The target was arsenate reductase from Pseudomonadota.

Target sequence: MYILYGIKNCDSVKKARSWLDKHALAYQFHDFRVDGLDRELVQTFMIKGDWEVLLNKRSTSWRQLDDTQKTDLNAEKAAALLLANPTLVKRPVLDAGENFFIGFNAETYQTLL

Starting minibinder sequence: SLFAQLTRREQRRVERLLREIFREAARLPHSEKYDHYRRRLKQLPLSSSERRYIVSQLVRAMDEDDERHRRQQ

Backbone model:
């Protein structure tokens, strides 16, 4: 079972859902604002994904962080930031079991076919 | 349970792999354990069932380690 994570109204999430639907790939949608982003889920993301890619440094949430929060980053600091600021997660995240995708890219999603 | 869904060969393999991974992680500071688990998970050729089980155990271990780390602060 695939799980697609994000925020329902995000454009990149909508693109990913359309792509999955078009190719008849079944998935469960997990909306961070409705279903949450708890410690266990952050831990899963950190173990399955690259935290440097997970952190959306182009987000308003990133730009609003204090400089001290942005220096000397490591996995531990990244996990704490994501837990405290769910909008820092680069959207969407697709957990396809053997594959873990961060952000929507139709080319990389092709490996699911 | 996830463990019960594994074949006996898979059960022995995941137990051996987890012992190795946890022994390696025991030498690392808290801040480096996530990257270690991710790297090892990426290196291993695992069945879907083996992967689900191993991930569940790594998450549990990291949660326990996070709790100990918080108590020391």
């Amino acid at each position: 079972m695939y799980i697609l994570y994000g925020i329902k109204n995000c454009d990149s999430v909508k693109k990913a859902r359309s792509w999955l639907d078009k190719h008849a790939l079944a998935y469960q949608f997990h909306d961070f604002r409705v279903d949450g982003l708890d410690r266990e889920l952050v831990q899963t993301f950190m173990i399955k994904g690259d935290w440097e890619v997970l952190l959306n440094k182009r987000s308003t949430s990133w730009r609003q962080l204090d400089d001290t929060q942005k220096t000397d980053l490591n996995a531990e600091k990244a996990a704490a930031l994501l837990l405290a600021n769910p909008t820092l997660v680069k959207r969407p995240v697709l957990d396809a079991g053997e594959n873990f995708f961060i952000g929507f890219n139709a080319e990389t999603y092709q490996t699911l076919l | 349970s996830l463990f019960a869904q594994l074949t006996r060969r898979e059960q022995r393999r995941v137990e051996r792999l987890l012992r190795e991974i946890f022994r390696e992680a025991a030498r690392l500071p808290h801040s480096e354990k996530y990257d270690h688990y991710r790297r090892r998970l990426k290196q291993l050729p695992l069945s879907s069932s083996e992967r689900r089980y191993i991930v569940s155990q790594l998450v549990r271990a990291m949660d326990e380690d996070d709790e100990r780390h918080r108590r020391q602060q």

All structures and effects described here were predicted by a model, and none was tested experimentally.

The first candidate combined His30Asn and Tyr34Ile in the binder's second helix. His30 had rested on target Glu76, and Tyr34 on target Gln43, Met46, Ile47 and Ala75. The predicted verdict was reduced binding, so the starting design remained the parent. Asn30 only grazed Glu76, and Ile34 kept just Met46 and Ala75, suggesting that the smaller side chains covered this surface less well.

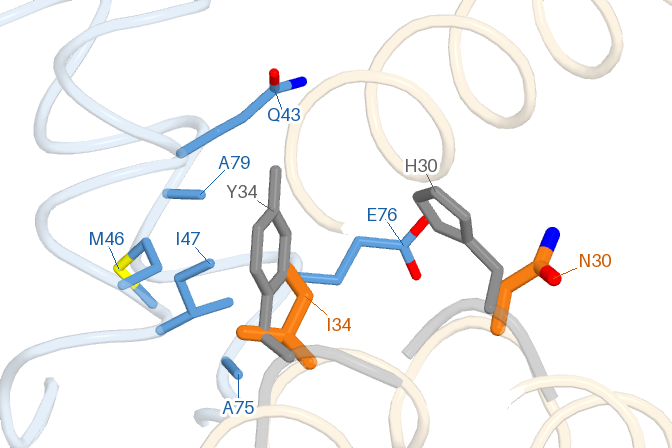
His30Asn and Tyr34Ile near target Met46, Ile47 and Glu76, with old side chains gray, new ones orange and target residues blue. The close-ups each come from a single predicted structure, whose polar contacts are dashed; the text follows the consensus of the predictions, so the two can differ.

Asp35Gln replaced a second-helix residue that hydrogen-bonded to target Trp51. The modelled interface was far worse than the parent's. Gln35 found no steady contact, perhaps because its longer side chain could not place an acceptor at the indole NH.

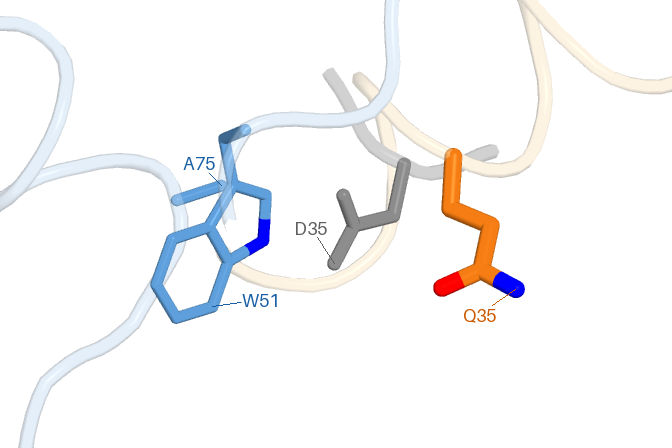
Asp35Gln near target Trp51 and Ala75.

Tyr34Ile was next made alone, removing the ring that spanned target Gln43, Met46, Ile47 and Ala75. The computed outcome for engagement of the target was a loss. Isoleucine again missed Gln43 and Ile47, and although binder Met62 and Leu41 picked up those residues, they apparently could not substitute for a broad aromatic face.

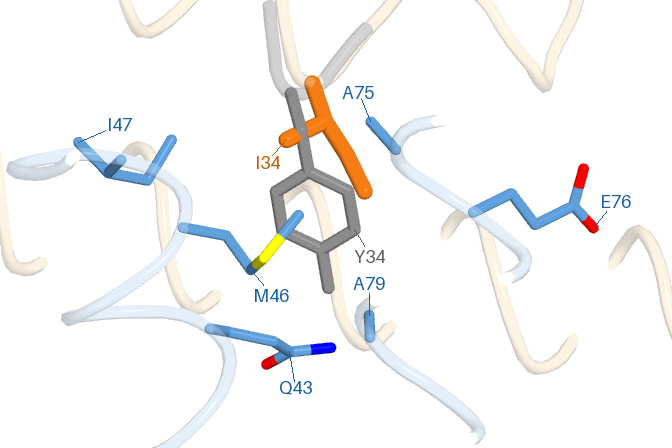
Tyr34Ile near target Gln43, Met46, Ile47 and Ala75.

Asp63Ser, in the third helix, shortened a side chain that hydrogen-bonded to target Gln43. It was a probable improvement and was carried forward. Ser63 only brushed Gln43, so the contacts did not explain the gain, though a neutral hydroxyl may have been cheaper to desolvate than a carboxylate.

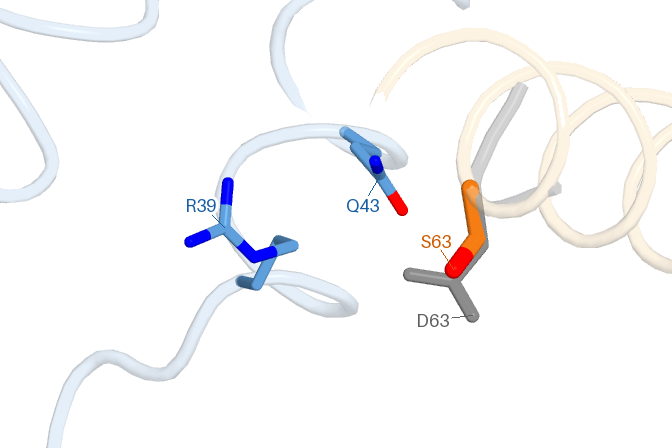
Asp63Ser near target Arg39 and Gln43.

Tyr34Gln put an amide in place of the ring, which in the new parent also reached target Ala79. Predicted binding worsened sharply. The binder could no longer be placed reliably, consistent with a polar side chain being a poor match for the nonpolar patch around target Met46 and Ile47.

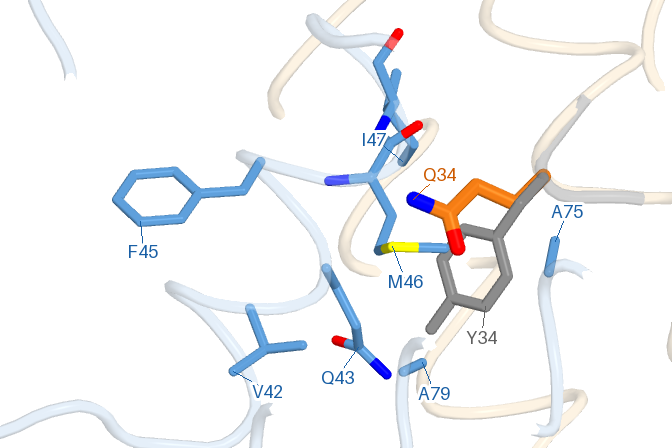
Tyr34Gln laid onto the parent's pose, near target Met46, Ile47 and Ala75.

Arg38Asp and Asp66Phe were tried together. Arg38, in the second helix, had lain along target Ile47, Lys48, Gly49 and Asp50 and hydrogen-bonded to the Gly49 backbone, while Asp66, in the third, had bonded to target Gln43. Expected affinity fell far below the parent's. No dependable pose emerged. A carboxylate facing backbone carbonyls and Asp50 was plausibly unfavorable, but the phenylalanine may also have contributed.

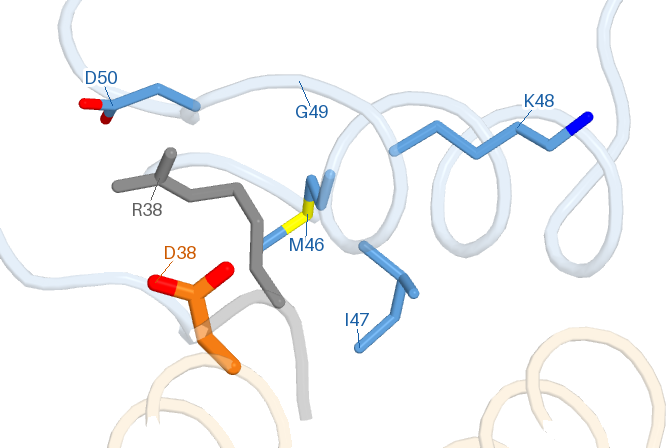
Arg38Asp near target Ile47, Gly49 and Asp50.

Arg38His and Asp66Gln altered the same residues, the former beside target Gly49 and the latter bonded to target Gln43. The verdict was improved predicted binding, and both edits entered the parent. His38 hydrogen-bonded to the backbone of target Ile47 and Gly49, whereas Gln66 lightly touched target Arg39 and Gln43. Binder His30 gained a hydrogen bond to target Glu76, and binder Arg70 no longer sat near the like-charged Arg39. The compact imidazole may have suited the backbone there, although this comparison could not divide the credit.

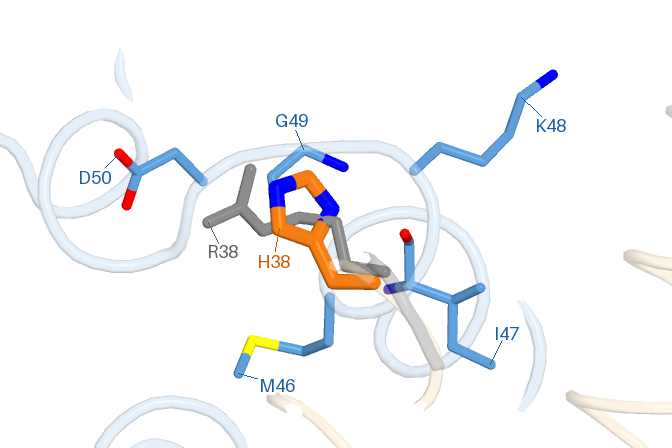
Arg38His near target Ile47, Gly49 and Asp50.

Val55Thr introduced a hydroxyl where the third helix met target Lys48. The modelled interface was likely worse than the parent's. Thr55 kept the contact, so the cost may have come from setting a polar group against the lysine's aliphatic stem.

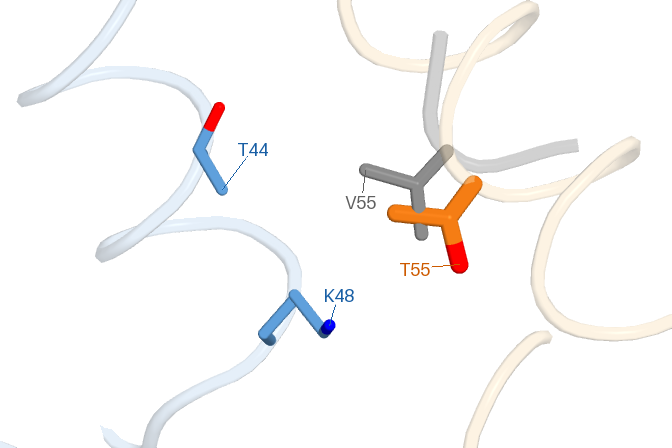
Val55Thr near target Thr44 and Lys48.

Ser31His enlarged a second-helix residue lying against target Glu76. Computed engagement was essentially unchanged, and the parent was retained. His31 also reached target Asn74, but binder Tyr37 lost contact with target Ile47, possibly offsetting the addition.

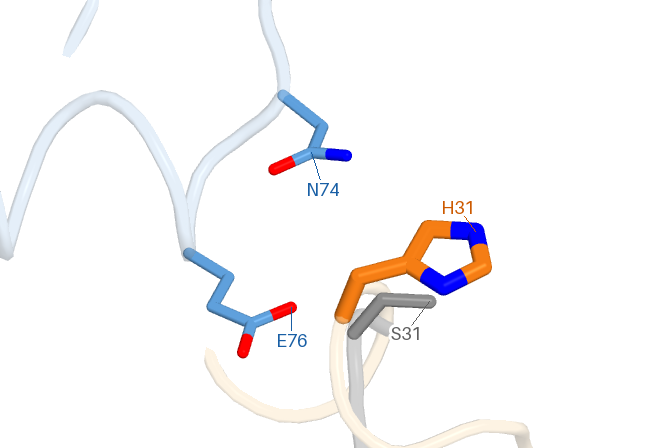
Ser31His near target Asn74 and Glu76.

Ser49Arg added a charge at a third-helix position with no steady target contact. It was a probable wash and was not kept. The arginine likewise found no partner, which presumably accounted for the indifference.

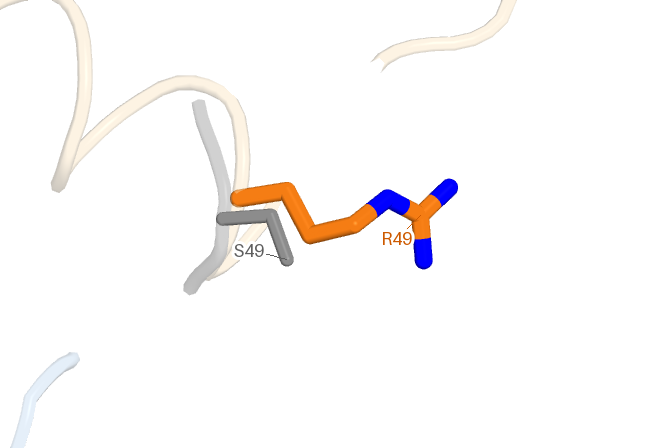
Ser49Arg, with no target residue close enough to draw.

Val55Trp placed a large indole where valine had met target Lys48. Binding was predicted to worsen greatly. The complex had no well-defined arrangement, suggesting that the site lacked room for the ring.

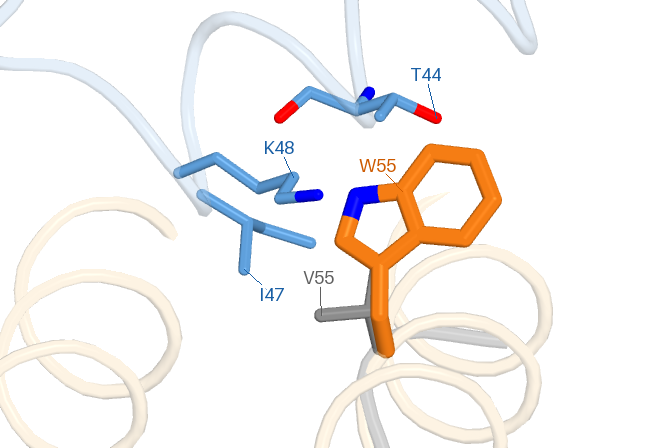
Val55Trp laid onto the parent's pose, near target Thr44, Ile47 and Lys48.

Ser48Arg and Val59Tyr both enlarged third-helix residues. Ser48 had skimmed target Glu98, and Val59 had sat against target Gln43 and Thr44. Modelled affinity decreased steeply. The binder's placement became uncertain; crowding by tyrosine against the target helix was one possible cause, but the arginine could not be excluded.

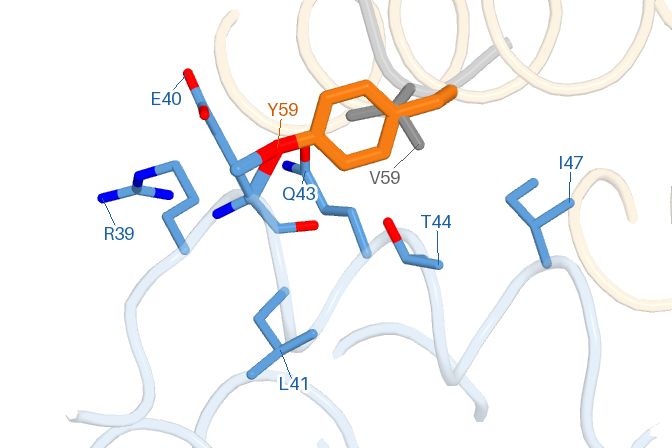
Val59Tyr near target Glu40, Gln43 and Thr44.

His38Arg, paired with Ser49Arg, restored arginine where histidine had bonded to the backbone of target Ile47 and Gly49; Ser49 had no steady partner. The predicted verdict was reduced binding. Arg38 kept those bonds, but binder Tyr34 gave up target Gln43, Ile47 and Ala79 for Trp51 and the Met46 backbone. Since Ser49Arg had been neutral alone and again made no steady contact, the loss probably arose at position 38, where the longer side chain may have disturbed the tyrosine.

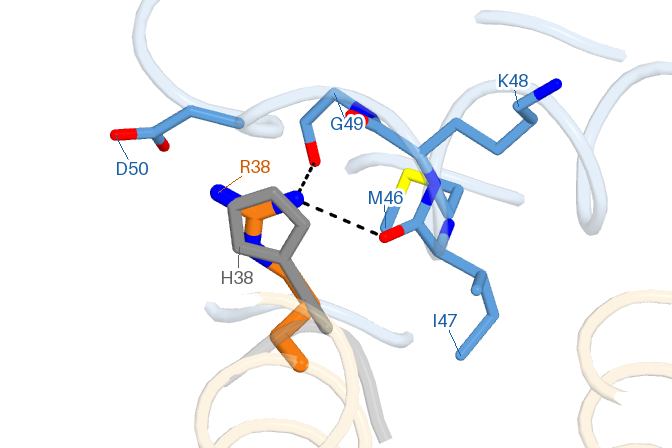
His38Arg near target Ile47, Gly49 and Asp50.

His30Arg and Asp35Ser changed the hydrogen-bond partners of target Glu76 and Trp51, respectively. The computed interface was about equal to the parent's, and neither edit was kept. Arg30 formed a salt bridge with Glu76, while Ser35 scarcely reached Trp51. Either the salt bridge compensated for the lost bond, or a small serine was tolerated where glutamine had not been.

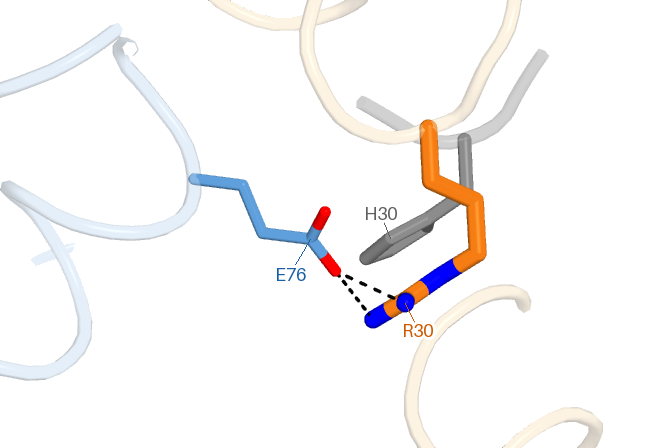
His30Arg near target Glu76.

Tyr34Glu and Val55Leu replaced the ring over target Met46 and Ile47 and the valine against target Lys48. The expected outcome for engagement was a large loss. No reliable pose remained. Charge on a nonpolar patch was a likely cause, in keeping with the other replacements of Tyr34, though leucine's extra bulk may have added to it.

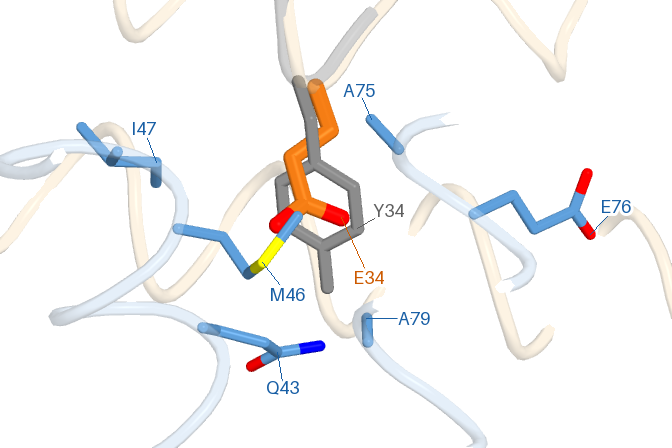
Tyr34Glu laid onto the parent's pose, near target Met46, Ile47 and Ala75.

Asp35Val and His38Tyr exchanged the residues bonded to target Trp51 and to the backbone of target Ile47 and Gly49. Together they were a probable impairment, and a severe one. The pose shifted: Tyr38 took over the bond to Trp51, Val35 met target Glu76, binder His30 lost Glu76, and binder Tyr34 left target Ala75. The new contacts apparently did not repay the displacement, and neither edit could be singled out.

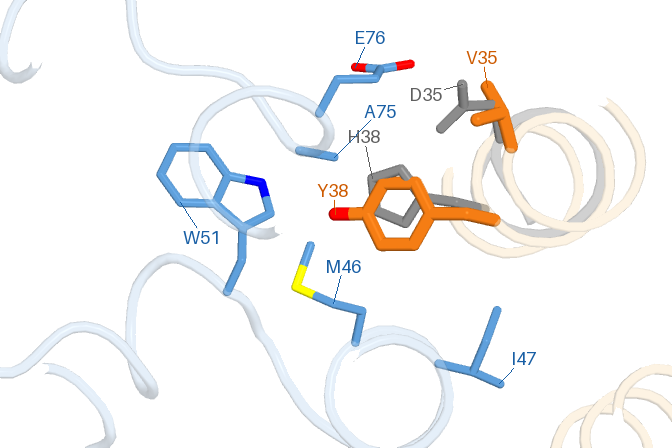
Asp35Val and His38Tyr near target Ile47, Trp51 and Glu76, with the parent laid onto the new pose.

Phe22Leu, in the first helix, and Asp65Ala, in the third, changed residues without steady target contacts. Predicted binding improved, and both were carried forward. Neither new residue engaged the target, although binder His38 gained contact with target Asp50. The contacts offered little explanation; altered internal packing or alanine's helix preference may have acted indirectly.

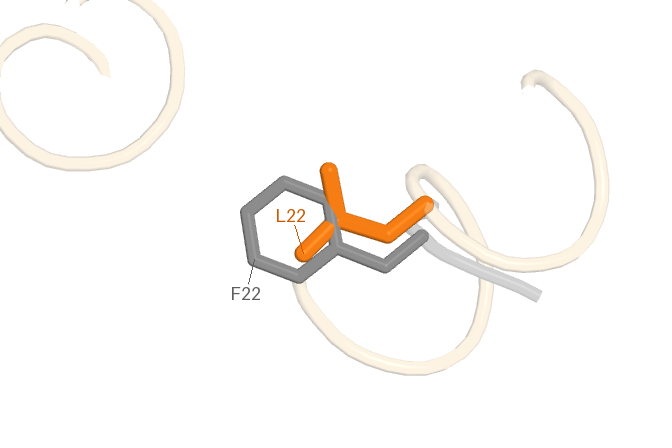
Phe22Leu, with no target residue close enough to draw.

The best design overall carried Phe22Leu, Arg38His, Asp63Ser, Asp65Ala and Asp66Gln. Its interface was modelled with confidence, and its predicted binding was far better than that of the starting design.

Final sequence: SLFAQLTRREQRRVERLLREILREAARLPHSEKYDHYHRRLKQLPLSSSERRYIVSQLVRAMSEAQERHRRQQ

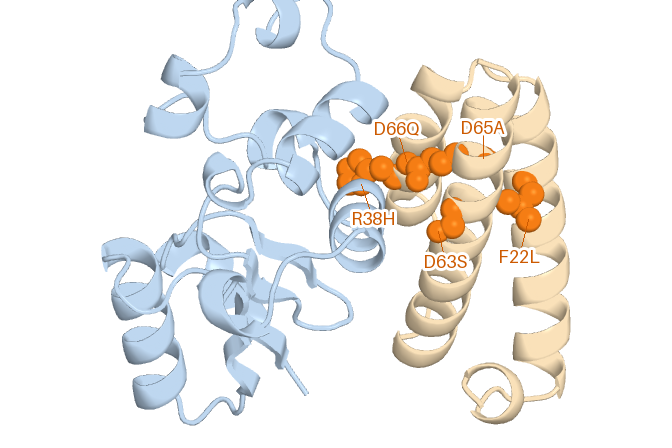
The final complex, with the target pale blue, the binder pale orange and side chains that differ from the start as orange spheres.

The predictions favored a binder whose second and third helices gathered around target Ile47. An aromatic Tyr34 covered the adjoining nonpolar patch, supported at Ile47 by binder Tyr37, Leu41 and Leu58, while a compact His38 bonded to the backbone of target Ile47 and Gly49. Small nonpolar valines at binder positions 55 and 59 fitted against the target helix. At the polar margin, the preferred arrangement had Asp35 bonded to target Trp51, histidine or possibly arginine at position 30 beside target Glu76, and neutral Ser63 and Gln66, both of which hydrogen-bonded to target Gln43 in the final model.

The predictions disfavored aliphatic or polar replacements for the ring at binder position 34, glutamine at 35, and polarity or much added bulk at 55. Aspartate, tyrosine or a return to arginine at 38, and tyrosine at 59, also appeared best avoided, although that evidence came only from paired edits.